Interviewer: The target is gamma-glutamyl-putrescine synthetase from Klebsiella, possibly just one domain of it: MKSMRAGGMHIHISMLNNKGENVLVDGDGEDSVLLKRALAGMIDLMPASMALLAPNVNSYRRFQPGMYVPTQASWGHNNRTVALRIPCGERQNHRVEYRVAGADANPYLVMAAIFAGILHGLDNPQLPLQEEVEGNGLEQEGLPFPIRQSDALWEFMQNDHLRERLGERFCHVFHACKHDELLQFERLITETEIEWMLKNA

The starting binder is a nanobody of 116 residues: EVQLVESGGGLVQAGGSLRLSCAASGSISSVRVVGWYRQAPGKQRVVVASILSDGITSYSNSVKGRFTISRDNAKNTVYLQMNSLKPEDTAVYYCWLLDYDLNEYWGQGTQVTVSS

Folding the sequences together gives this model.
Amino acid sequence: MKSMRAGGMHIHISMLNNKGENVLVDGDGEDSVLLKRALAGMIDLMPASMALLAPNVNSYRRFQPGMYVPTQASWGHNNRTVALRIPCGERQNHRVEYRVAGADANPYLVMAAIFAGILHGLDNPQLPLQEEVEGNGLEQEGLPFPIRQSDALWEFMQNDHLRERLGERFCHVFHACKHDELLQFERLITETEIEWMLKNA
Amino acid sequence: EVQLVESGGGLVQAGGSLRLSCAASGSISSVRVVGWYRQAPGKQRVVVASILSDGITSYSNSVKGRFTISRDNAKNTVYLQMNSLKPEDTAVYYCWLLDYDLNEYWGQGTQVTVSS
Repeated sequence: MKSMRAGGMHIHISMLNNKGENVLVDGDGEDSVLLKRALAGMIDLMPASMALLAPNVNSYRRFQPGMYVPTQASWGHNNRTVALRIPCGERQNHRVEYRVAGADANPYLVMAAIFAGILHGLDNPQLPLQEEVEGNGLEQEGLPFPIRQSDALWEFMQNDHLRERLGERFCHVFHACKHDELLQFERLITETEIEWMLKNA
Repeated sequence: EVQLVESGGGLVQAGGSLRLSCAASGSISSVRVVGWYRQAPGKQRVVVASILSDGITSYSNSVKGRFTISRDNAKNTVYLQMNSLKPEDTAVYYCWLLDYDLNEYWGQGTQVTVSS
């Protein structure tokens, strides 16, 4: 079996009110309270969302040591080592870049996970927001998200907030399908397994 | 479009109580969330308590058990009952409302000072 690498999919999100105003920036040009609520919600649901963001066994190869992708639910300004980046730019373009999703993910499910996180934060203003990462976010302690599909599928089904927003039936069907795919993958005998068994025989 | 006016702040001794009120110029029964933030000197504004349109309340850990948020939809008023006040609760308290169209509304703030 050849090694495969899944590419990333970075999603940029701005939020506008019904007057067309960007609500992620305040009157002083700084991060708004609403931005911080959205970040808190997205971070809180990110571990449970990983099954949607990285939907295949091979999706998790991009989280290996030495790769340039975040492995913790973190945030920061113009920092490409974090999961949620706030790019520099004009106030009208103030936004969050969600950096965890893979190019192999269904973009509609990725958007559903992102919206679920945003709404979770808006509806739960008491959620804490960890400090912004300054410097190398790959070396910082934070809220880890699962970097193996089996762990991601477990966390996906443990989060009541995510399931309530996505729908119970959808989540159970999605989990059952992906769990079965993982089991089928685990039953395959690979060339590497044969090589290792011959070395040890 | 919605105006929020706080009242009830003041100076109180540690262990005392205050009740903050926030009168809204529009309906608070059909908004996404309404609540209270506070800002201590030199610090960022942080959430204290919130109440959703369906009545679910939430509190920051620093005030849980001591503060109670409530509302009177007929009067379009949100309350914050603050008990067992500590000097750390000294801050400007702001009423805050987020509607379903993502419009935020803030009050002007009311000062709460807790002396030891």

Where do they meet?

Designer: On a patch of target helices and loops. With each chain numbered sequentially, not by an antibody scheme, the binder's CDR3 covers target M15, N17, N18, V23, L34, L122 and P125. CDR1 and CDR2 between them reach target D123, P125 and Q126, and the framework also contributes. All structures and binding changes here are computed predictions, not measurements.

Interviewer: How does L102→W in the binder's CDR3 look for binding?

Designer: Poor; predicted binding deteriorates sharply. Leucine nestles against target M15, N17 and V23, whereas the tryptophan variant cannot be placed reliably. The indole is probably too bulky for that space.

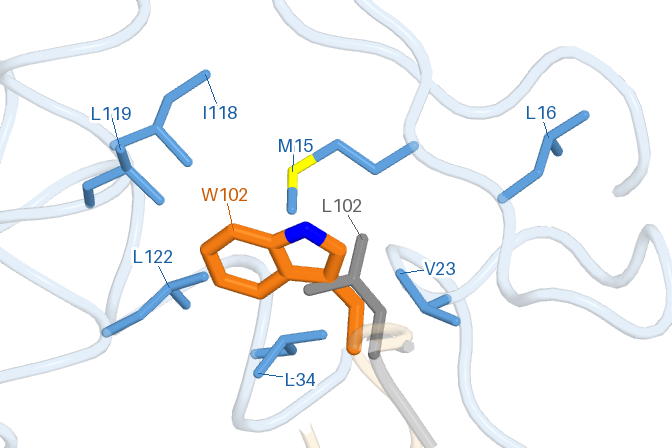
L102→W overlaid on the earlier pose, with the old side chain gray, the new one orange, and target residues including M15, V23 and L34 blue. Here and below, any dashes link polar atoms that lie close in one sampled model; a bond that most other predictions lack is treated as absent in the text.

Interviewer: Is binding preserved in the L102→V variant?

Designer: No, it's predicted to be greatly reduced, with no dependable binding arrangement. Valine is still hydrophobic, but may be too short to fill the space between target M15, N17 and V23. L102 stays.

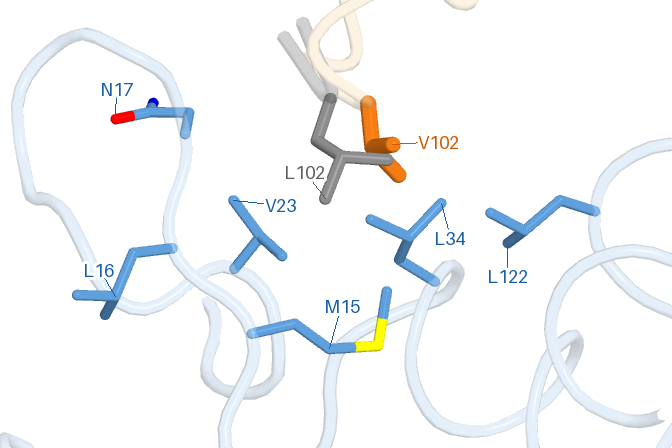
L102→V overlaid on the earlier pose, near target M15, N17 and V23.

Interviewer: True or false: S58→Q in CDR2 would cost some binding.

Designer: True, much of the predicted binding is lost. Serine lies against target Q126 and hydrogen-bonds to it; with glutamine, the binder's position becomes uncertain. The longer side chain may overshoot such a close partner.

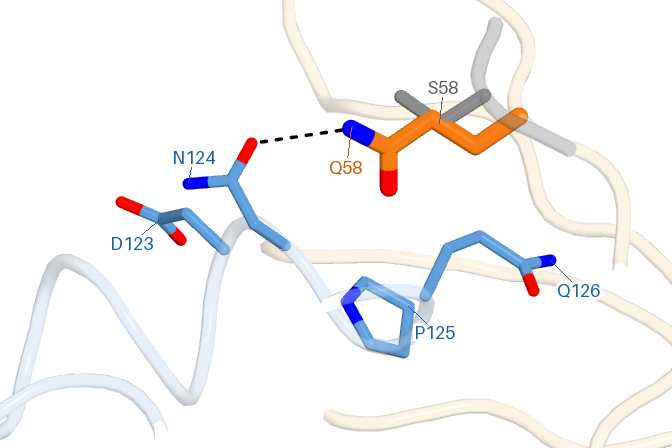
S58→Q beside target D123, P125 and Q126.

Interviewer: Up, down, or flat: binding after L52→I in CDR2?

Designer: Up, in the prediction, making this the best design so far. Both side chains touch target D123, and binder R32, which starts with a salt bridge to that aspartate, now also meets target L122. Branching nearer the backbone may help the neighboring loops settle.

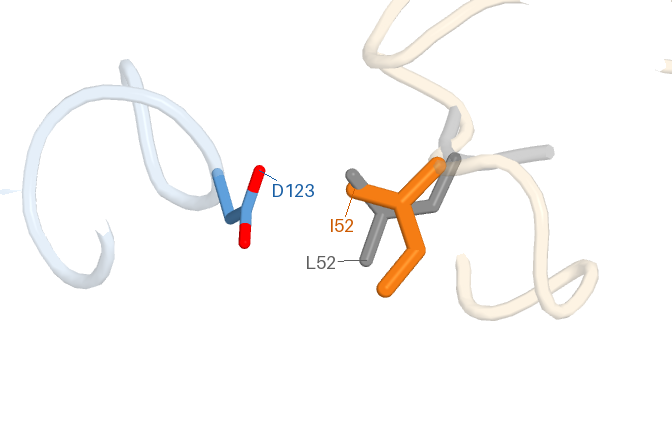
L52→I beside target D123.

Interviewer: Rate E104→D in CDR3 as a modification to that design.

Designer: Beneficial, most likely: modelled binding improves, and the replacement is carried forward. Either acid rests against target L34. Aspartate keeps the charge on a shorter, less flexible side chain, but the unchanged contact doesn't explain the gain.

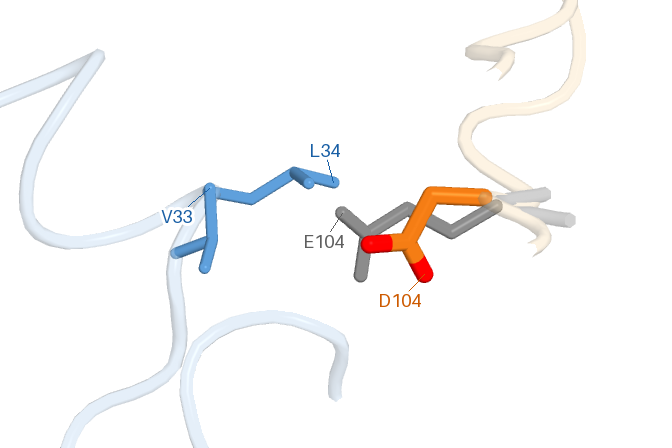
E104→D beside target V33 and L34.

Interviewer: Predict the consequence of S50→G, I52→K and L98→I together for target engagement.

Designer: Probably stronger engagement, as computed, so all three join the best design so far. In CDR2, glycine gives up serine's contact with target P125, while lysine stays against target D123. In CDR3, isoleucine keeps target L34 but lets go of L122. Elsewhere, binder V33 gains target D123, and binder V47 loses target Q126. A positive charge may suit the nearby aspartate, though lysine shows no salt bridge, and no single replacement can take the credit.

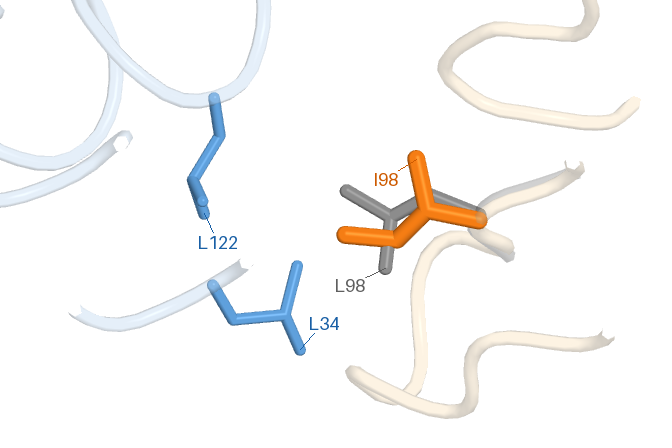
L98→I with target L34 and L122.

Interviewer: How do I98→L, D101→G and L102→V, all in CDR3, look for binding?

Designer: Poor; computed binding weakens, and none is kept. L98 regains target L122. G101 retains the backbone-to-backbone hydrogen bond to target N18, but loses aspartate's additional hydrogen bond and packing there. V102 touches target N17 and V23 but misses M15. That fits the idea that valine is too short, although the loss at N18 could matter too.

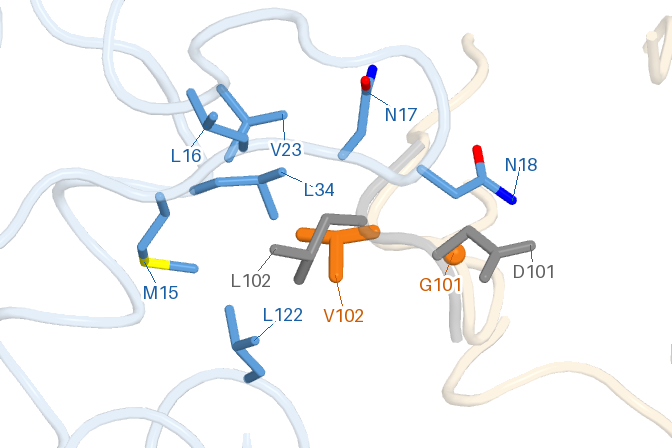
L102→V and D101→G near target M15, N17, N18 and V23.

Interviewer: Is binding preserved with W96→K, at the base of CDR3?

Designer: No, it's expected to fall steeply. Tryptophan leans on target P125, and with lysine no convincing complex emerges. Aromatic faces pair well with proline rings, and a flexible, charged chain is presumably a poor substitute.

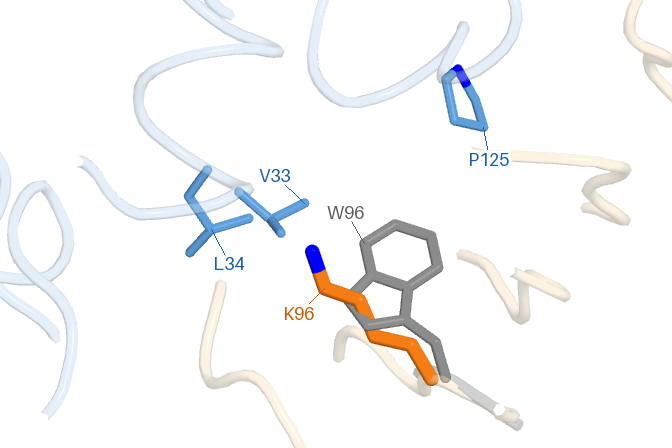
W96→K overlaid on the earlier pose, near target V33, L34 and P125.

Interviewer: True or false: Y59→A in CDR2 would cost some binding.

Designer: False; predicted binding is about the same. Tyrosine and alanine alike only graze target Q126, so the ring seems to add little to the interface. With no clear gain, Y59 stays.

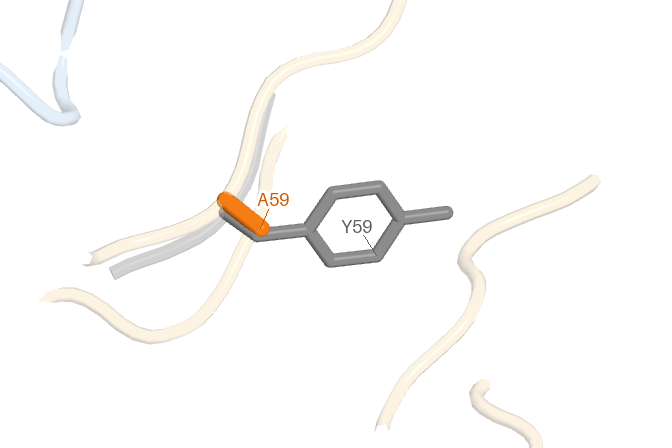
Y59→A, with no target residue close enough to be drawn.

Interviewer: Up, down, or flat after V33→Y in the binder's CDR1, together with I98→Y and L102→H?

Designer: Far down, by the prediction, and the binder shifts on the target. Y33 keeps target P125 but trades contact with D123 for a hydrogen bond to Q126. Y98 leaves target L34 for R37, L122 and P125, hydrogen-bonding to the L122 backbone. H102 abandons target M15, N17 and V23 for L122 and a hydrogen bond to D123.

Target R37 also gains a hydrogen bond from binder Y37 and a salt bridge from binder D104, while binder R32, V47 and K52 lose their packing against target L122, P125 and D123, respectively. The new polar links apparently don't make up for the original fit, though the blame can't be assigned to one replacement.

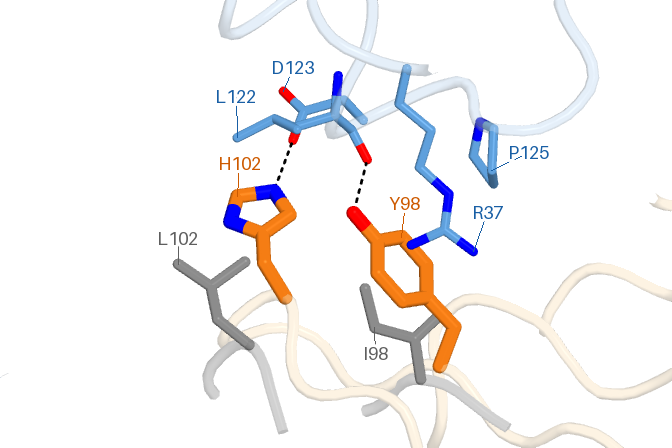
L102→H and I98→Y near target R37, L122, D123 and P125, with the old binder overlaid on the new pose.

Interviewer: How would you rate D101→Q?

Designer: Neutral, most likely; modelled binding hardly moves, and D101 stays. Glutamine reproduces aspartate's packing and hydrogen bonding with target N18, including the backbone link. The negative charge therefore seems dispensable.

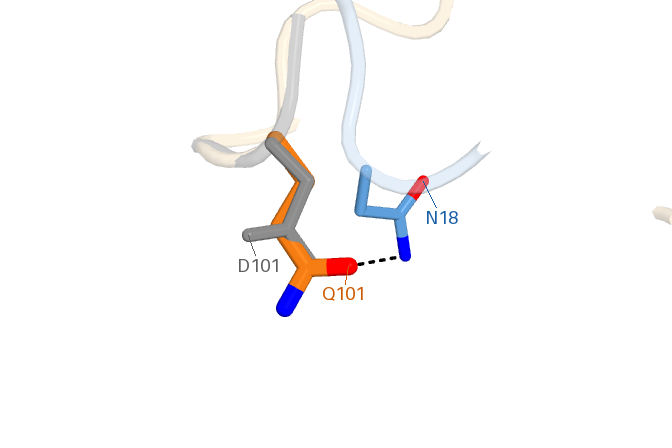
D101→Q beside target N18.

Interviewer: What do you predict for engagement with R32→K, I98→L and L102→I?

Designer: Probably much weaker engagement, with no trustworthy placement predicted. In the best design so far, R32 meets target L122 and D123, I98 touches target L34, and L102 sits against target M15, N17 and V23. These replacements preserve charge or hydrophobicity, which suggests that shape matters, but their effects can't be separated.

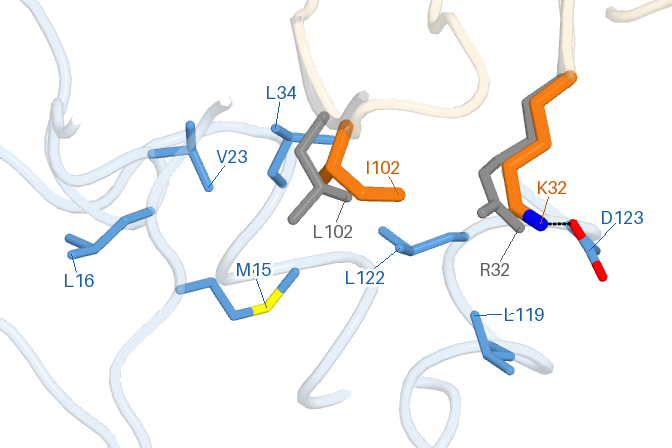
L102→I and R32→K near target M15, V23, L122 and D123.

Interviewer: How does R32→V look on its own?

Designer: Poor; computed binding drops heavily, and the binder has no well-defined position. Valine cannot form this CDR1 arginine's salt bridge with target D123, and probably lacks the reach for target L122. Both charge and length may count.

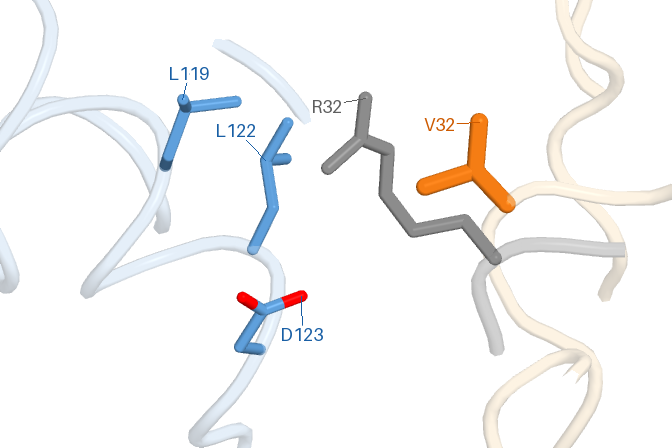
R32→V beside target L119, L122 and D123.

Interviewer: Is binding preserved with K52→E, W96→Y and D104→Y?

Designer: No, it's predicted to be far weaker, and how the partners meet is left unresolved. The original residues touch target D123, P125 and L34, respectively. Glutamate might repel D123, Y96 offers a smaller ring, and Y104 might crowd L34. Any of these could contribute.

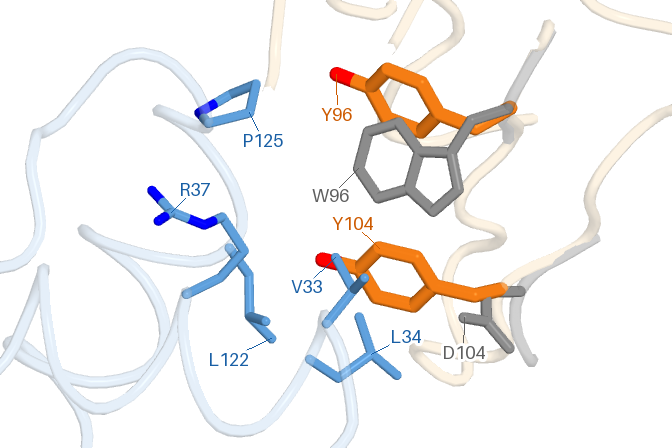
D104→Y and W96→Y overlaid on the earlier pose, near target V33, L34, R37 and P125.

Interviewer: True or false: W96→E would cost some binding.

Designer: True, and the predicted loss is large. Glutamate forms a salt bridge with target R37, which also gains a hydrogen bond from binder Y37. But target P125 loses contact with both position 96 and binder V33. Since lysine also fares badly here, broad packing against the proline seems worth more than a charge of either sign.

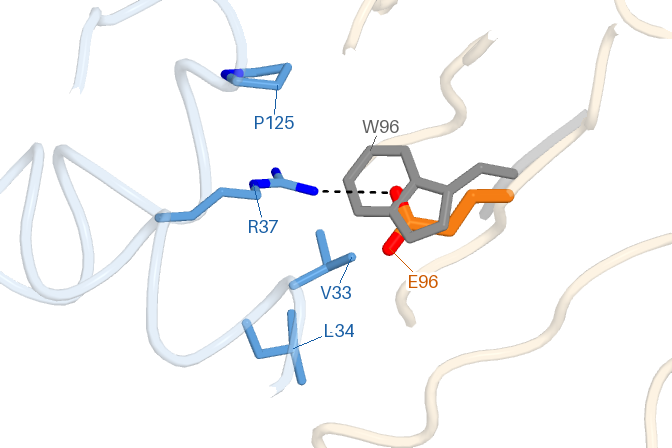
W96→E near target V33, L34, R37 and P125.

Interviewer: Which design comes out best overall?

Designer: The one carrying S50→G, L52→K by way of isoleucine, L98→I and E104→D. Its predicted binding is far better than the starting design's, and its interface is modelled with confidence. Its sequence is: EVQLVESGGGLVQAGGSLRLSCAASGSISSVRVVGWYRQAPGKQRVVVAGIKSDGITSYSNSVKGRFTISRDNAKNTVYLQMNSLKPEDTAVYYCWLIDYDLNDYWGQGTQVTVSS

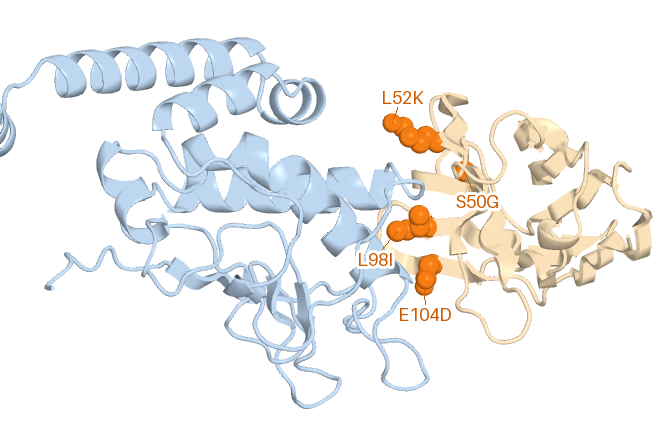
The whole final complex, with the target pale blue, the binder pale orange, and side chains that differ from the start as orange spheres.

Interviewer: So what does this target want from a binder?

Designer: The predictions favor closely fitted hydrophobic contacts from CDR3: leucine at 102 against target M15, N17 and V23, tryptophan at 96 on target P125, and an aliphatic residue at 98 against target L34. Around these, they favor arginine at 32 for target D123 and L122, a small serine at 58 for target Q126, and aspartate over glutamate at 104. Polar residues at 101 and 103 hydrogen-bond to the target loop carrying N17 and N18.

There appears to be some freedom at binder positions 52 and 59, and 101 accepts glutamine. The predictions argue against a much larger or a shorter residue at 102, a charge at 96, a longer side chain at 58, or a small hydrophobic one at 32. They also disfavor giving up established packing for new hydrogen bonds or salt bridges to target R37.